# A minibinder against a bacterial glutathione S-transferase family protein

An arginine on one helix of the target, a bacterial glutathione S-transferase family protein, stands out at this site. It meets a row of acidic side chains on the starting design, a helical minibinder of 77 residues.

Target sequence: MGTTLYSTAYCPYGWSARIVLYEKGVLFDTFEVDLKNQQPEFLAVSPRARVPVFVDGKTQIVDALVINEYIEETYPEPNLLGATPAERAAVRSTVIDHDWIRSQPLARVMAMLLHRPELREEEGMHRHLGSWYRYLDRLERHFASDAWRVLGRYTLADVSIYTTVAISRGFGMQVGERPALSACMRRMSRREPVRRAAPERLPAAV

Starting binder: MSEEFNKKMKEVEELAEKATTSEDKAEVLKKAGDVFNEHADSVEEAEKVLDFFDEKFGGIDNLVLYLFEVYLDEKEK

Computed backbone of the complex, before any changes:
């Protein structure tokens, strides 16, 4: 009958799915997952006990990257992927490359610094932070001459970058010395669907 | 690595080996988060928890989110 997104408000993949659903004008329900005390309803639809999960009638999609592909195919307007196989490949490749950076250096920094900010000073941490900030520098150079990450227009790649950079700021990794990236973040934030998708205000310490 | 960390890490690894249901996997998440927060006192120890979770569950995002929820609850008290 309906569609439901199972996620936490701060999950960047769940956040990305909310943006895409709102961009397409899709009506959906949200189920807020409690990862500390996972609800039986959530566990019934998530064999891996992982967020996010998207349920559309009888279809259950448990892979975060597949959710946006499913939404694109099911609700093709506006097109956030590409009109030709070559364009779709370019967008998909960009999303995957971004996800490698998010899942390798950034996620590790966020995990370690959340409860143990003193680890920022350890030599091993410098490697992860360096990798993340070098990636932000590459984004800065790109956005200095292009408004969008790929194809010269708004795609899933821009959604993925936005949610990742936005959540990283909540973990104290600011973009402030990168004016083009900052402008990109503001441009995305002004989109109505992006505002609707935003999680509740992050605590100051994050 | 401290002997206490190694002991706790081994307990999580053994729990994960037996995990078959979604409920089991939810318990592994909680146990791994507890080891991370209570026993991982260096980057090396923290990395070992993260590497374990990544290899076993194909990504650390759920663990990061769990740690964030614990953090928020503690801040709001």
């Amino acid at each position: 009958m309906g569609t439901t997104l199972y996620s936490t408000a701060y999950c960047p993949y769940g956040w990305s799915a909310r943006i895409v659903l709102y961009e397409k004008g899709v009506l959906f329900d949200t189920f807020e997952v409690d990862l500390k005390n996972q609800q039986p309803e959530f566990l019934a639809v998530s064999p891996r006990a992982r967020v996010p999960v998207f349920v559309d009638g009888k279809t259950q999609i448990v892979d975060a990257l597949v959710i946006n592909e499913y939404i694109e195919e099911t609700y093709p307007e506006p097109n956030l992927l590409g009109a030709t196989p070559a364009e779709r490949a370019a967008v998909r490749s960009t999303v995957i490359d971004h996800d490698w950076i998010r899942s390798q250096p950034l996620a590790r920094v966020m995990a370690m610094l959340l409860h143990r900010p003193e680890l920022r000073e350890e030599e091993g941490m410098h490697r992860h932070l360096g990798s993340w900030y070098r990636y932000l520098d590459r984004l800065e150079r790109h956005f200095a001459s292009d408004a969008w990450r790929v194809l010269g227009r708004y795609t899933l790649a821009d959604v993925s970058i936005y949610t990742t950079v936005a959540i990283s700021r909540g973990f104290g990794m600011q973009v402030g010395e990168r004016p083009a990236l900052s402008a990109c973040m503001r441009r995305m934030s002004r989109r109505e669907p992006v505002r609707r998708a935003a999680p509740e205000r992050l605590p100051a310490a994050v | 690595m401290s002997e206490e960390f190694n002991k706790k890490m081994k307990e999580v690894e053994e729990l994960a080996e037996k995990a078959t249901t979604s409920e089991d996997k939810a318990e592994v998440l909680k146990k791994a988060g507890d080891v991370f927060n209570e026993h991982a006192d260096s980057v090396e120890e923290a990395e070992k928890v993260l590497d374990f979770f990544d290899e076993k569950f194909g990504g650390i995002d759920n663990l990061v989110l769990y740690l964030f929820e614990v953090y928020l609850d503690e801040k709001e008290k």

The arginine is the target's R108, and its partners are the binder's E47, D51 and D54 on helix 3. Binder helices 2 and 4 supply most of the remaining interface. All structures and outcomes here are computed, and none has been tested by experiment. Each mutant is built from and compared with the working design, the best binder up to that point.

## L50V and L72Y

With L50V and L72Y, predicted binding is worse than that of the starting design, which is kept. On binder helix 3, the shorter valine still reaches target R108 but loses A111. On helix 4, the tyrosine leaves target Y10 for R201 and P203 and hydrogen-bonds to the backbone of A204. Binder D61 also trades its salt bridge to target R102 for a hydrogen bond to Y13. Either replacement could be responsible.

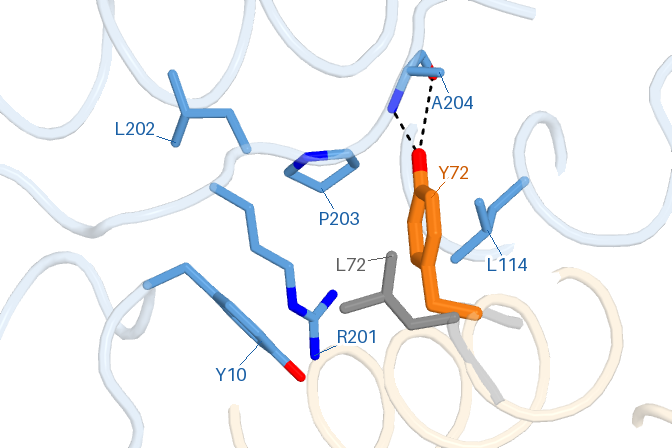
L72Y near target Y10, R201, P203 and A204, with the old side chain in gray, the new one in orange and target residues in blue. Each close-up shows one of several predicted models, with close polar atoms joined by dashes; the text goes by what most predictions agree on, which may be fewer bonds.

## F57M and F68Y

Introducing F57M and F68Y raises the binder's predicted affinity, and this mutant becomes the working design. Binder position 57, on helix 3, keeps its backbone hydrogen bond to target R50. On helix 4, Y68 retains target Y10 and L114 but exchanges F171 and L202 for P203. New hydrogen bonds join binder D54 to target Q104 and the binder's G58 backbone to target R50. These may help, though neither replacement can be credited alone.

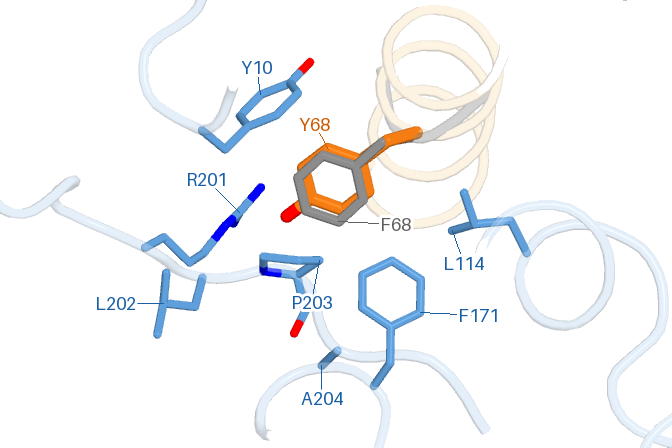
F68Y among target Y10, L114, F171, L202 and P203.

## S22F and L67V

For S22F with L67V, the prediction is a large setback. On binder helix 2, S22 lies against target L43 and P47 and hydrogen-bonds to the L43 backbone. Phenylalanine keeps only P47, and the binder's neighboring E23, K25 and A26 lose their contacts, as though the ring pushes the helix away. On helix 4, V67 only grazes target A111, where leucine rested. Both replacements may contribute, and neither is kept.

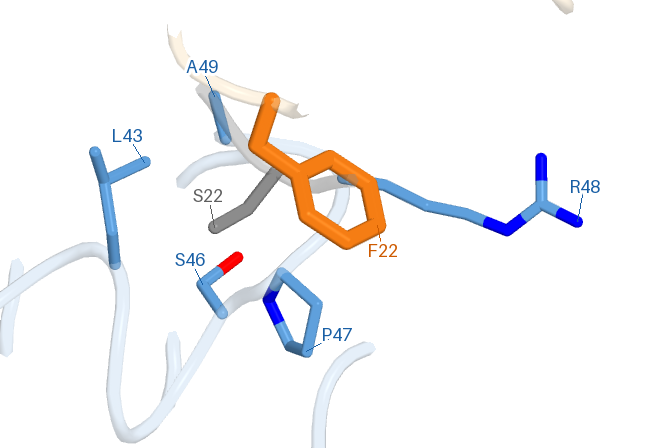
S22F beside target L43 and P47.

## N6L

The binder is next changed by N6L, with no net effect on predicted binding. Position 6 is on binder helix 1, where neither asparagine nor leucine makes lasting contact with the target. A greasier side chain presumably has nothing to bind here, and the working design keeps N6.

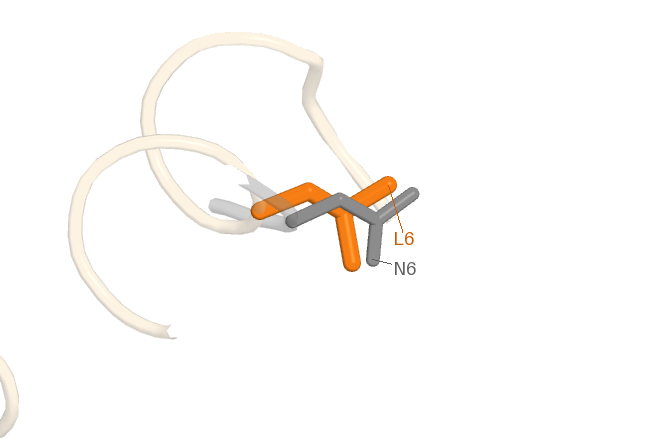
N6L, with no target residue close enough to be drawn.

## S22A

The S22A mutant is predicted to bind as tightly as the working design. Alanine gives up the hydrogen bond to the backbone of target L43 but still fits against L43 and P47. Small size therefore seems to matter more here than the hydroxyl. With no gain, serine stays.

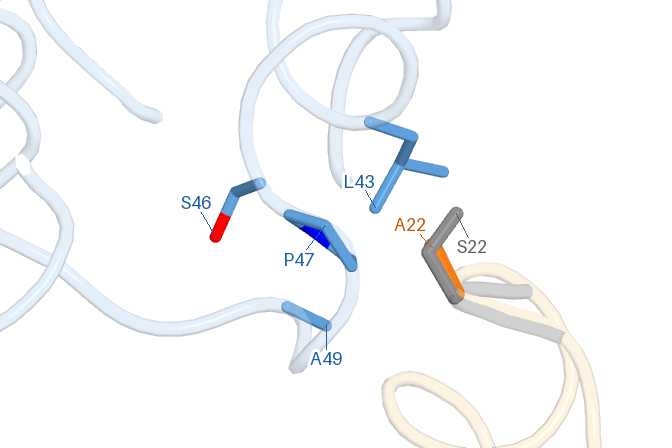
S22A next to target L43 and P47.

## Y71F

Predicted binding after Y71F is on par with that of the working design. On binder helix 4, Y71 touches target L114 and hydrogen-bonds to the backbone of A204. Phenylalanine loses that bond, keeps L114 and adds V206, which suggests that the ring is enough. The replacement is not carried forward.

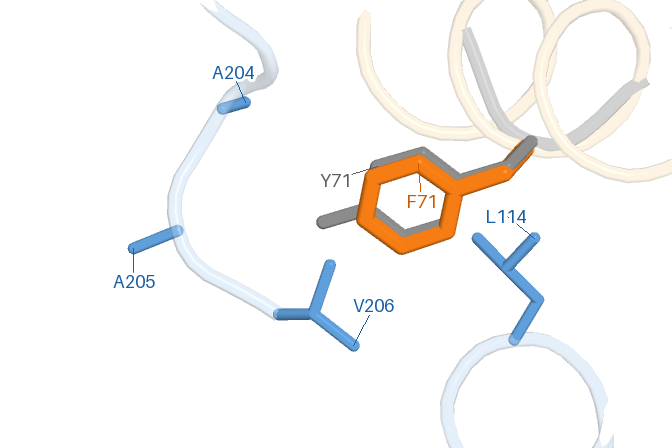
Y71F near target L114, A204 and V206.

## L65I and E69D

Introducing L65I and E69D into binder helix 4 sharply lowers predicted affinity. Isoleucine keeps leucine's contacts with target C11 and L35 and adds T8. The clearer loss is at binder position 69, where glutamate lies along target L35 and K36 and hydrogen-bonds to their backbone. Aspartate, one carbon shorter, hardly reaches them. That is a plausible cause, although isoleucine also suits helices less well than leucine. Both are discarded.

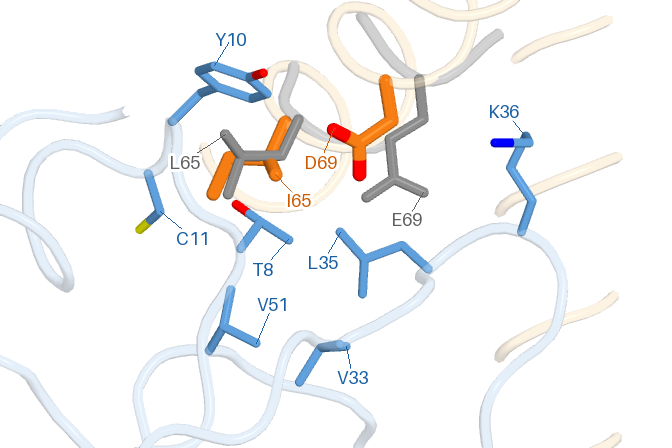
L65I and E69D facing target T8, C11, L35 and K36.

## L29Y and E47H

L29Y with E47H amounts to a large predicted setback. In the working design, L29 on helix 2 touches target L35, while E47 forms a salt bridge with target R108, leans on M112 and hydrogen-bonds to H128. Histidine removes the negative charge and tyrosine adds bulk. The mutant cannot be placed reliably on the target, however, so its contacts explain nothing, and it is dropped.

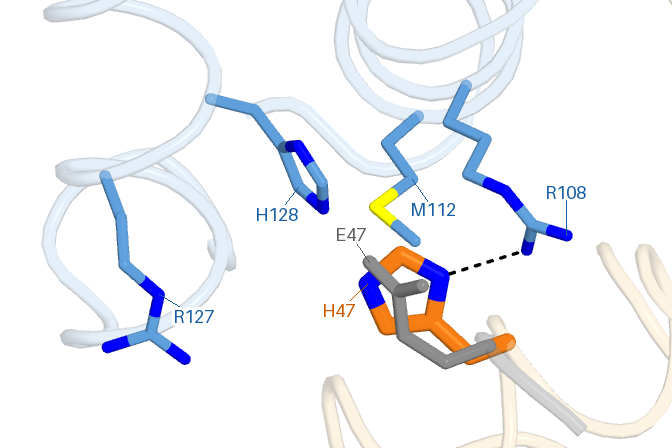
E47H with target R108, M112 and H128.

## K25Y

When the binder is changed by K25Y, predicted binding shows no net change. On binder helix 2, lysine lies alongside target R48. Tyrosine keeps that contact, adds a hydrogen bond and removes a positive charge near the arginine. These apparent advantages bring no gain, perhaps because water competes for such bonds. K25 remains.

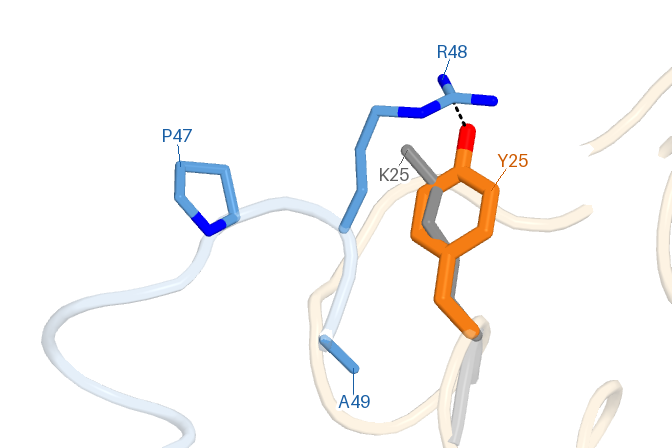
K25Y alongside target R48.

## L72W

The L72W mutant is predicted to be a looser binder than the working design. Binder L72 now only brushes target Y10, whereas tryptophan reaches R201 and P203, as tyrosine did earlier. Meanwhile, binder F36 loses its close contact with target H115. Both mutants with a large ring at position 72 fare worse, so reaching this loop may cost some fit elsewhere. Leucine stays.

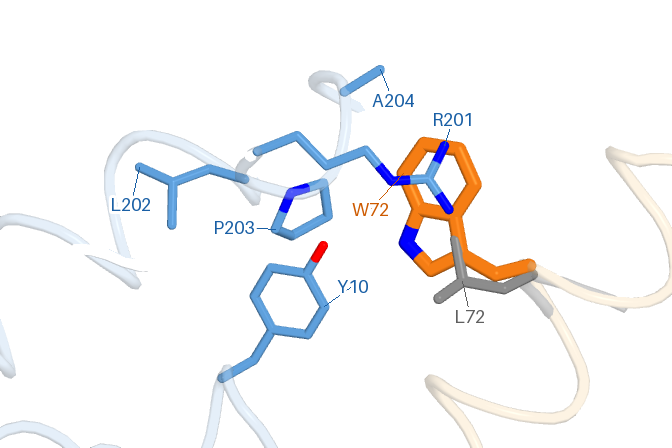
L72W near target Y10, R201 and P203.

## E69Q

After E69Q, modelled binding matches that of the working design. Glutamine replaces the like-charge pairing with target D34 by a hydrogen bond. It still lies along target L35 and K36 and bonds to the L35 backbone, though no longer to that of K36. Taken with the aspartate mutant, this suggests that length matters more than charge. E69 is retained.

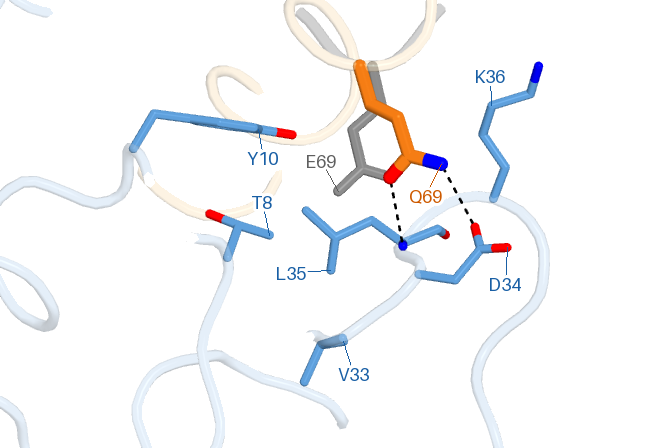
E69Q beside target D34, L35 and K36.

## L29N and E47S

Introducing L29N and E47S greatly lowers predicted affinity, and both are rejected. Binder N29 loses leucine's hold on target L35, and S47 is too short and uncharged to replace glutamate's interactions with target R108, M112 and H128. Binder S22 also comes away from target L43 and P47. Positions 29 and 47 again change together, so their shares of the loss are unknown.

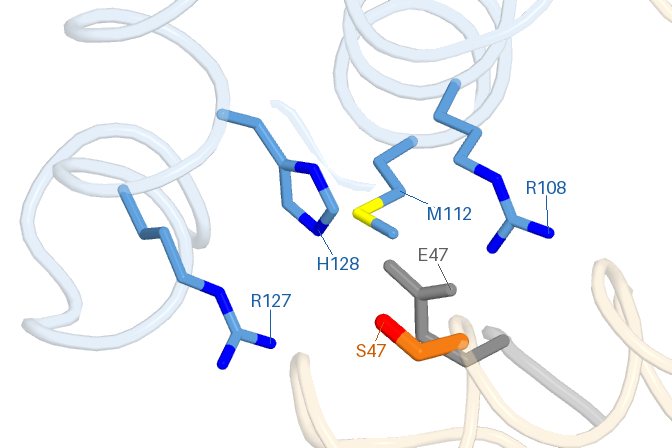
E47S opposite target R108, M112 and H128.

## F36L and N62Q

F36L with N62Q is predicted to be a neutral change. On binder helix 2, leucine gives up most of phenylalanine's contact with target A111, M112 and H115. On helix 4, glutamine does what asparagine did, touching target R50 and bonding to the V51 backbone. New contacts, such as binder V43 with target E122 and M125, may offset the lost ring. The working design stands.

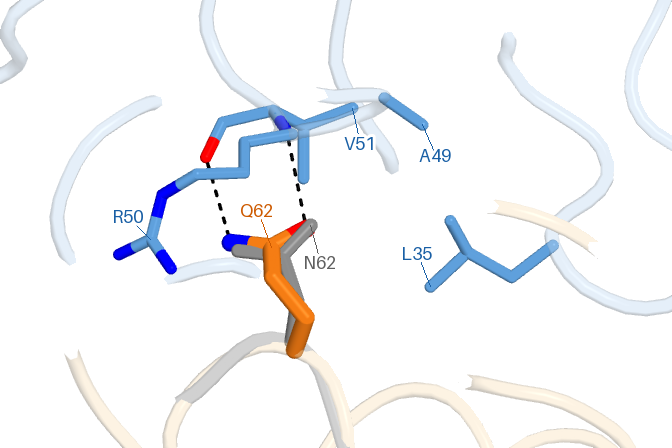
N62Q near target R50 and V51.

## S22L

Changing the binder by S22L severely impairs predicted binding. Leucine still touches target L43 and P47, but binder E23, K25 and A26 lose target L43, R48 and Q38, respectively. The missing serine hydrogen bond is an unlikely cause, since alanine also lacks it. This lone replacement points instead to bulk displacing helix 2, and it is set aside.

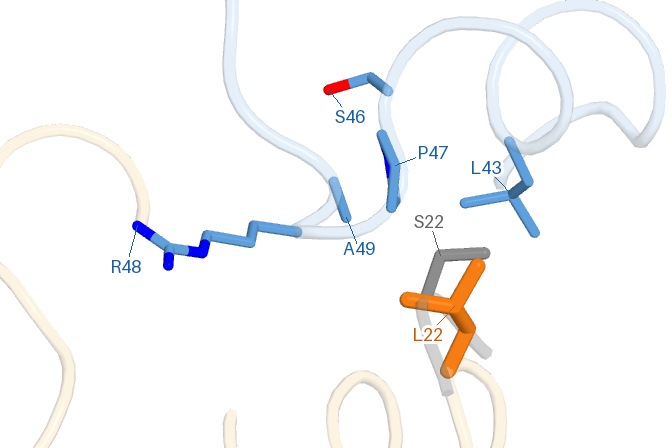
S22L against target L43 and P47.

## K25R and Y66W

The mutant carrying K25R and Y66W is predicted to bind far more loosely than the working design. Binder R25 lies against target L43 rather than R48, while W66 on helix 4 keeps tyrosine's contacts with target L35 and K36. Binder helix 3 loses contacts with target R50, Q104 and M112. The binder seems to shift as a whole, but the contacts do not show which replacement moves it. Neither is kept.

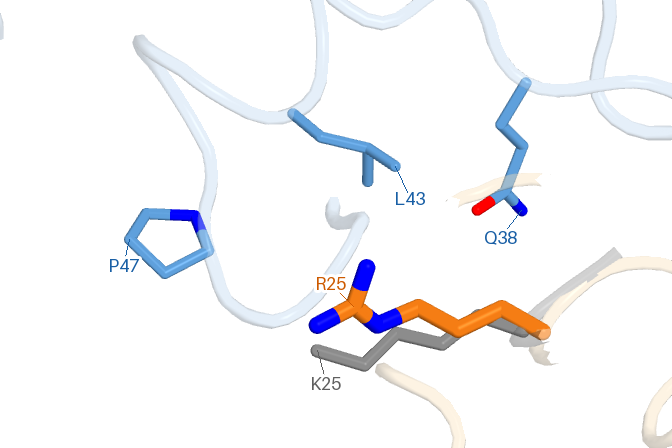
K25R near target Q38, L43 and P47, with the old binder laid onto the new pose.

## S22M and D54Q

With S22M and D54Q, predicted binding is much worse than that of the working design. Methionine touches target L43 and P47, but binder E23, K25 and A26 disengage, just as with the other large residues at position 22. Binder Q54 also loses aspartate's salt bridge to target R108 and hydrogen bond to Q104. Bulk at position 22 might suffice to explain the result, so the cost of D54Q is uncertain. Both are dropped.

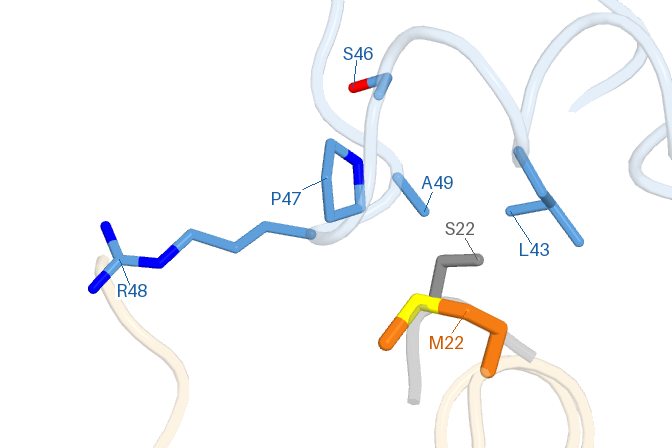
S22M beside target L43 and P47.

## A46M

Introducing A46M raises predicted affinity, and this mutant becomes the working design. On binder helix 3, alanine reaches only target M112. The longer, flexible methionine extends to H115 and R116 as well, and binder V43 gains target M125. Filling this space with a nonpolar chain appears to outweigh small losses on helix 4, including binder L67's contact with target A111.

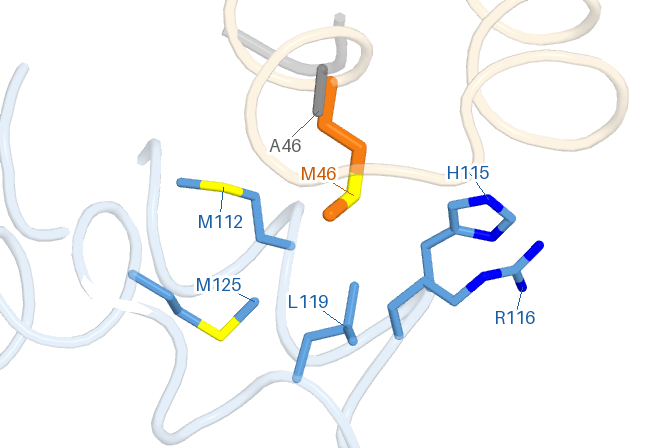
A46M among target M112, H115 and R116.

## L67F

For L67F, the predicted result is a large setback, and leucine is kept. Binder L67 now only skims target A111 and L114, and phenylalanine restores firm contact with A111. Yet binder A26 and L29 lose target Q38 and L35, and binder F36 loses its backbone hydrogen bond to target H115. The ring may gain its local contact at the expense of helix 2's position.

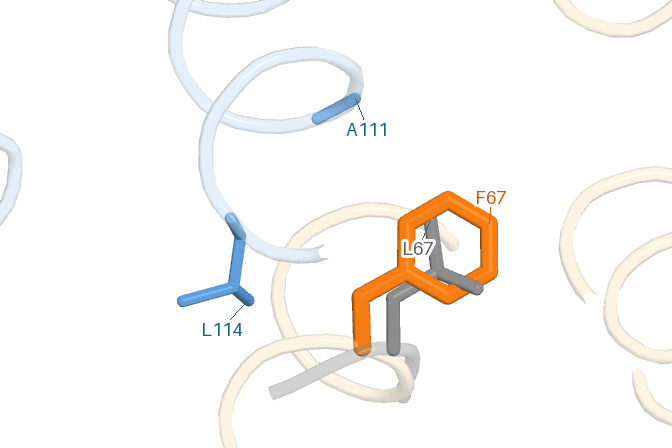
L67F near target A111 and L114.

## What the target wants from a binder

The best design overall carries A46M, F57M and F68Y. It is predicted to bind better than the starting design, with a confidently modelled interface.

Final binder: MSEEFNKKMKEVEELAEKATTSEDKAEVLKKAGDVFNEHADSVEEMEKVLDFFDEKMGGIDNLVLYLYEVYLDEKEK

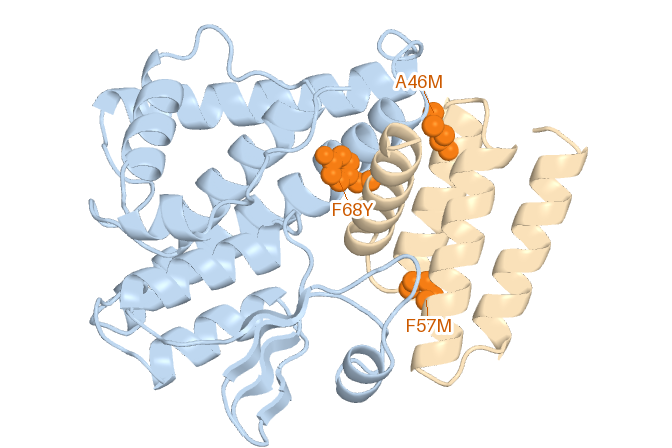
The final complex, with the target in pale blue, the binder in pale orange and side chains that differ from the start as orange spheres.

The predictions favor keeping binder E47, D51 and D54 acidic around target R108, although none was replaced alone. Nearby, they favor a long nonpolar side chain at binder position 46, where methionine meets target M112, H115 and R116. Binder L50, I60 and V64 cover the adjoining target surface from A107 to A111.

Binder M57 and Y68 are favored as a pair. In the final model, Y68 sits among target Y10, L114, F171 and P203 and hydrogen-bonds to the A204 backbone. Target L35 is met by binder L29, L65, Y66 and position 69, which appears to need the length of glutamate or glutamine. Binder position 22 should stay as small as serine or alanine, while position 71 accepts tyrosine or phenylalanine.

The predictions argue against bulk at binder position 22, large rings at 67 and 72, and combining K25R with Y66W. A larger side chain seems to help this binder only where it fills available space without disturbing the helices already seated on the target.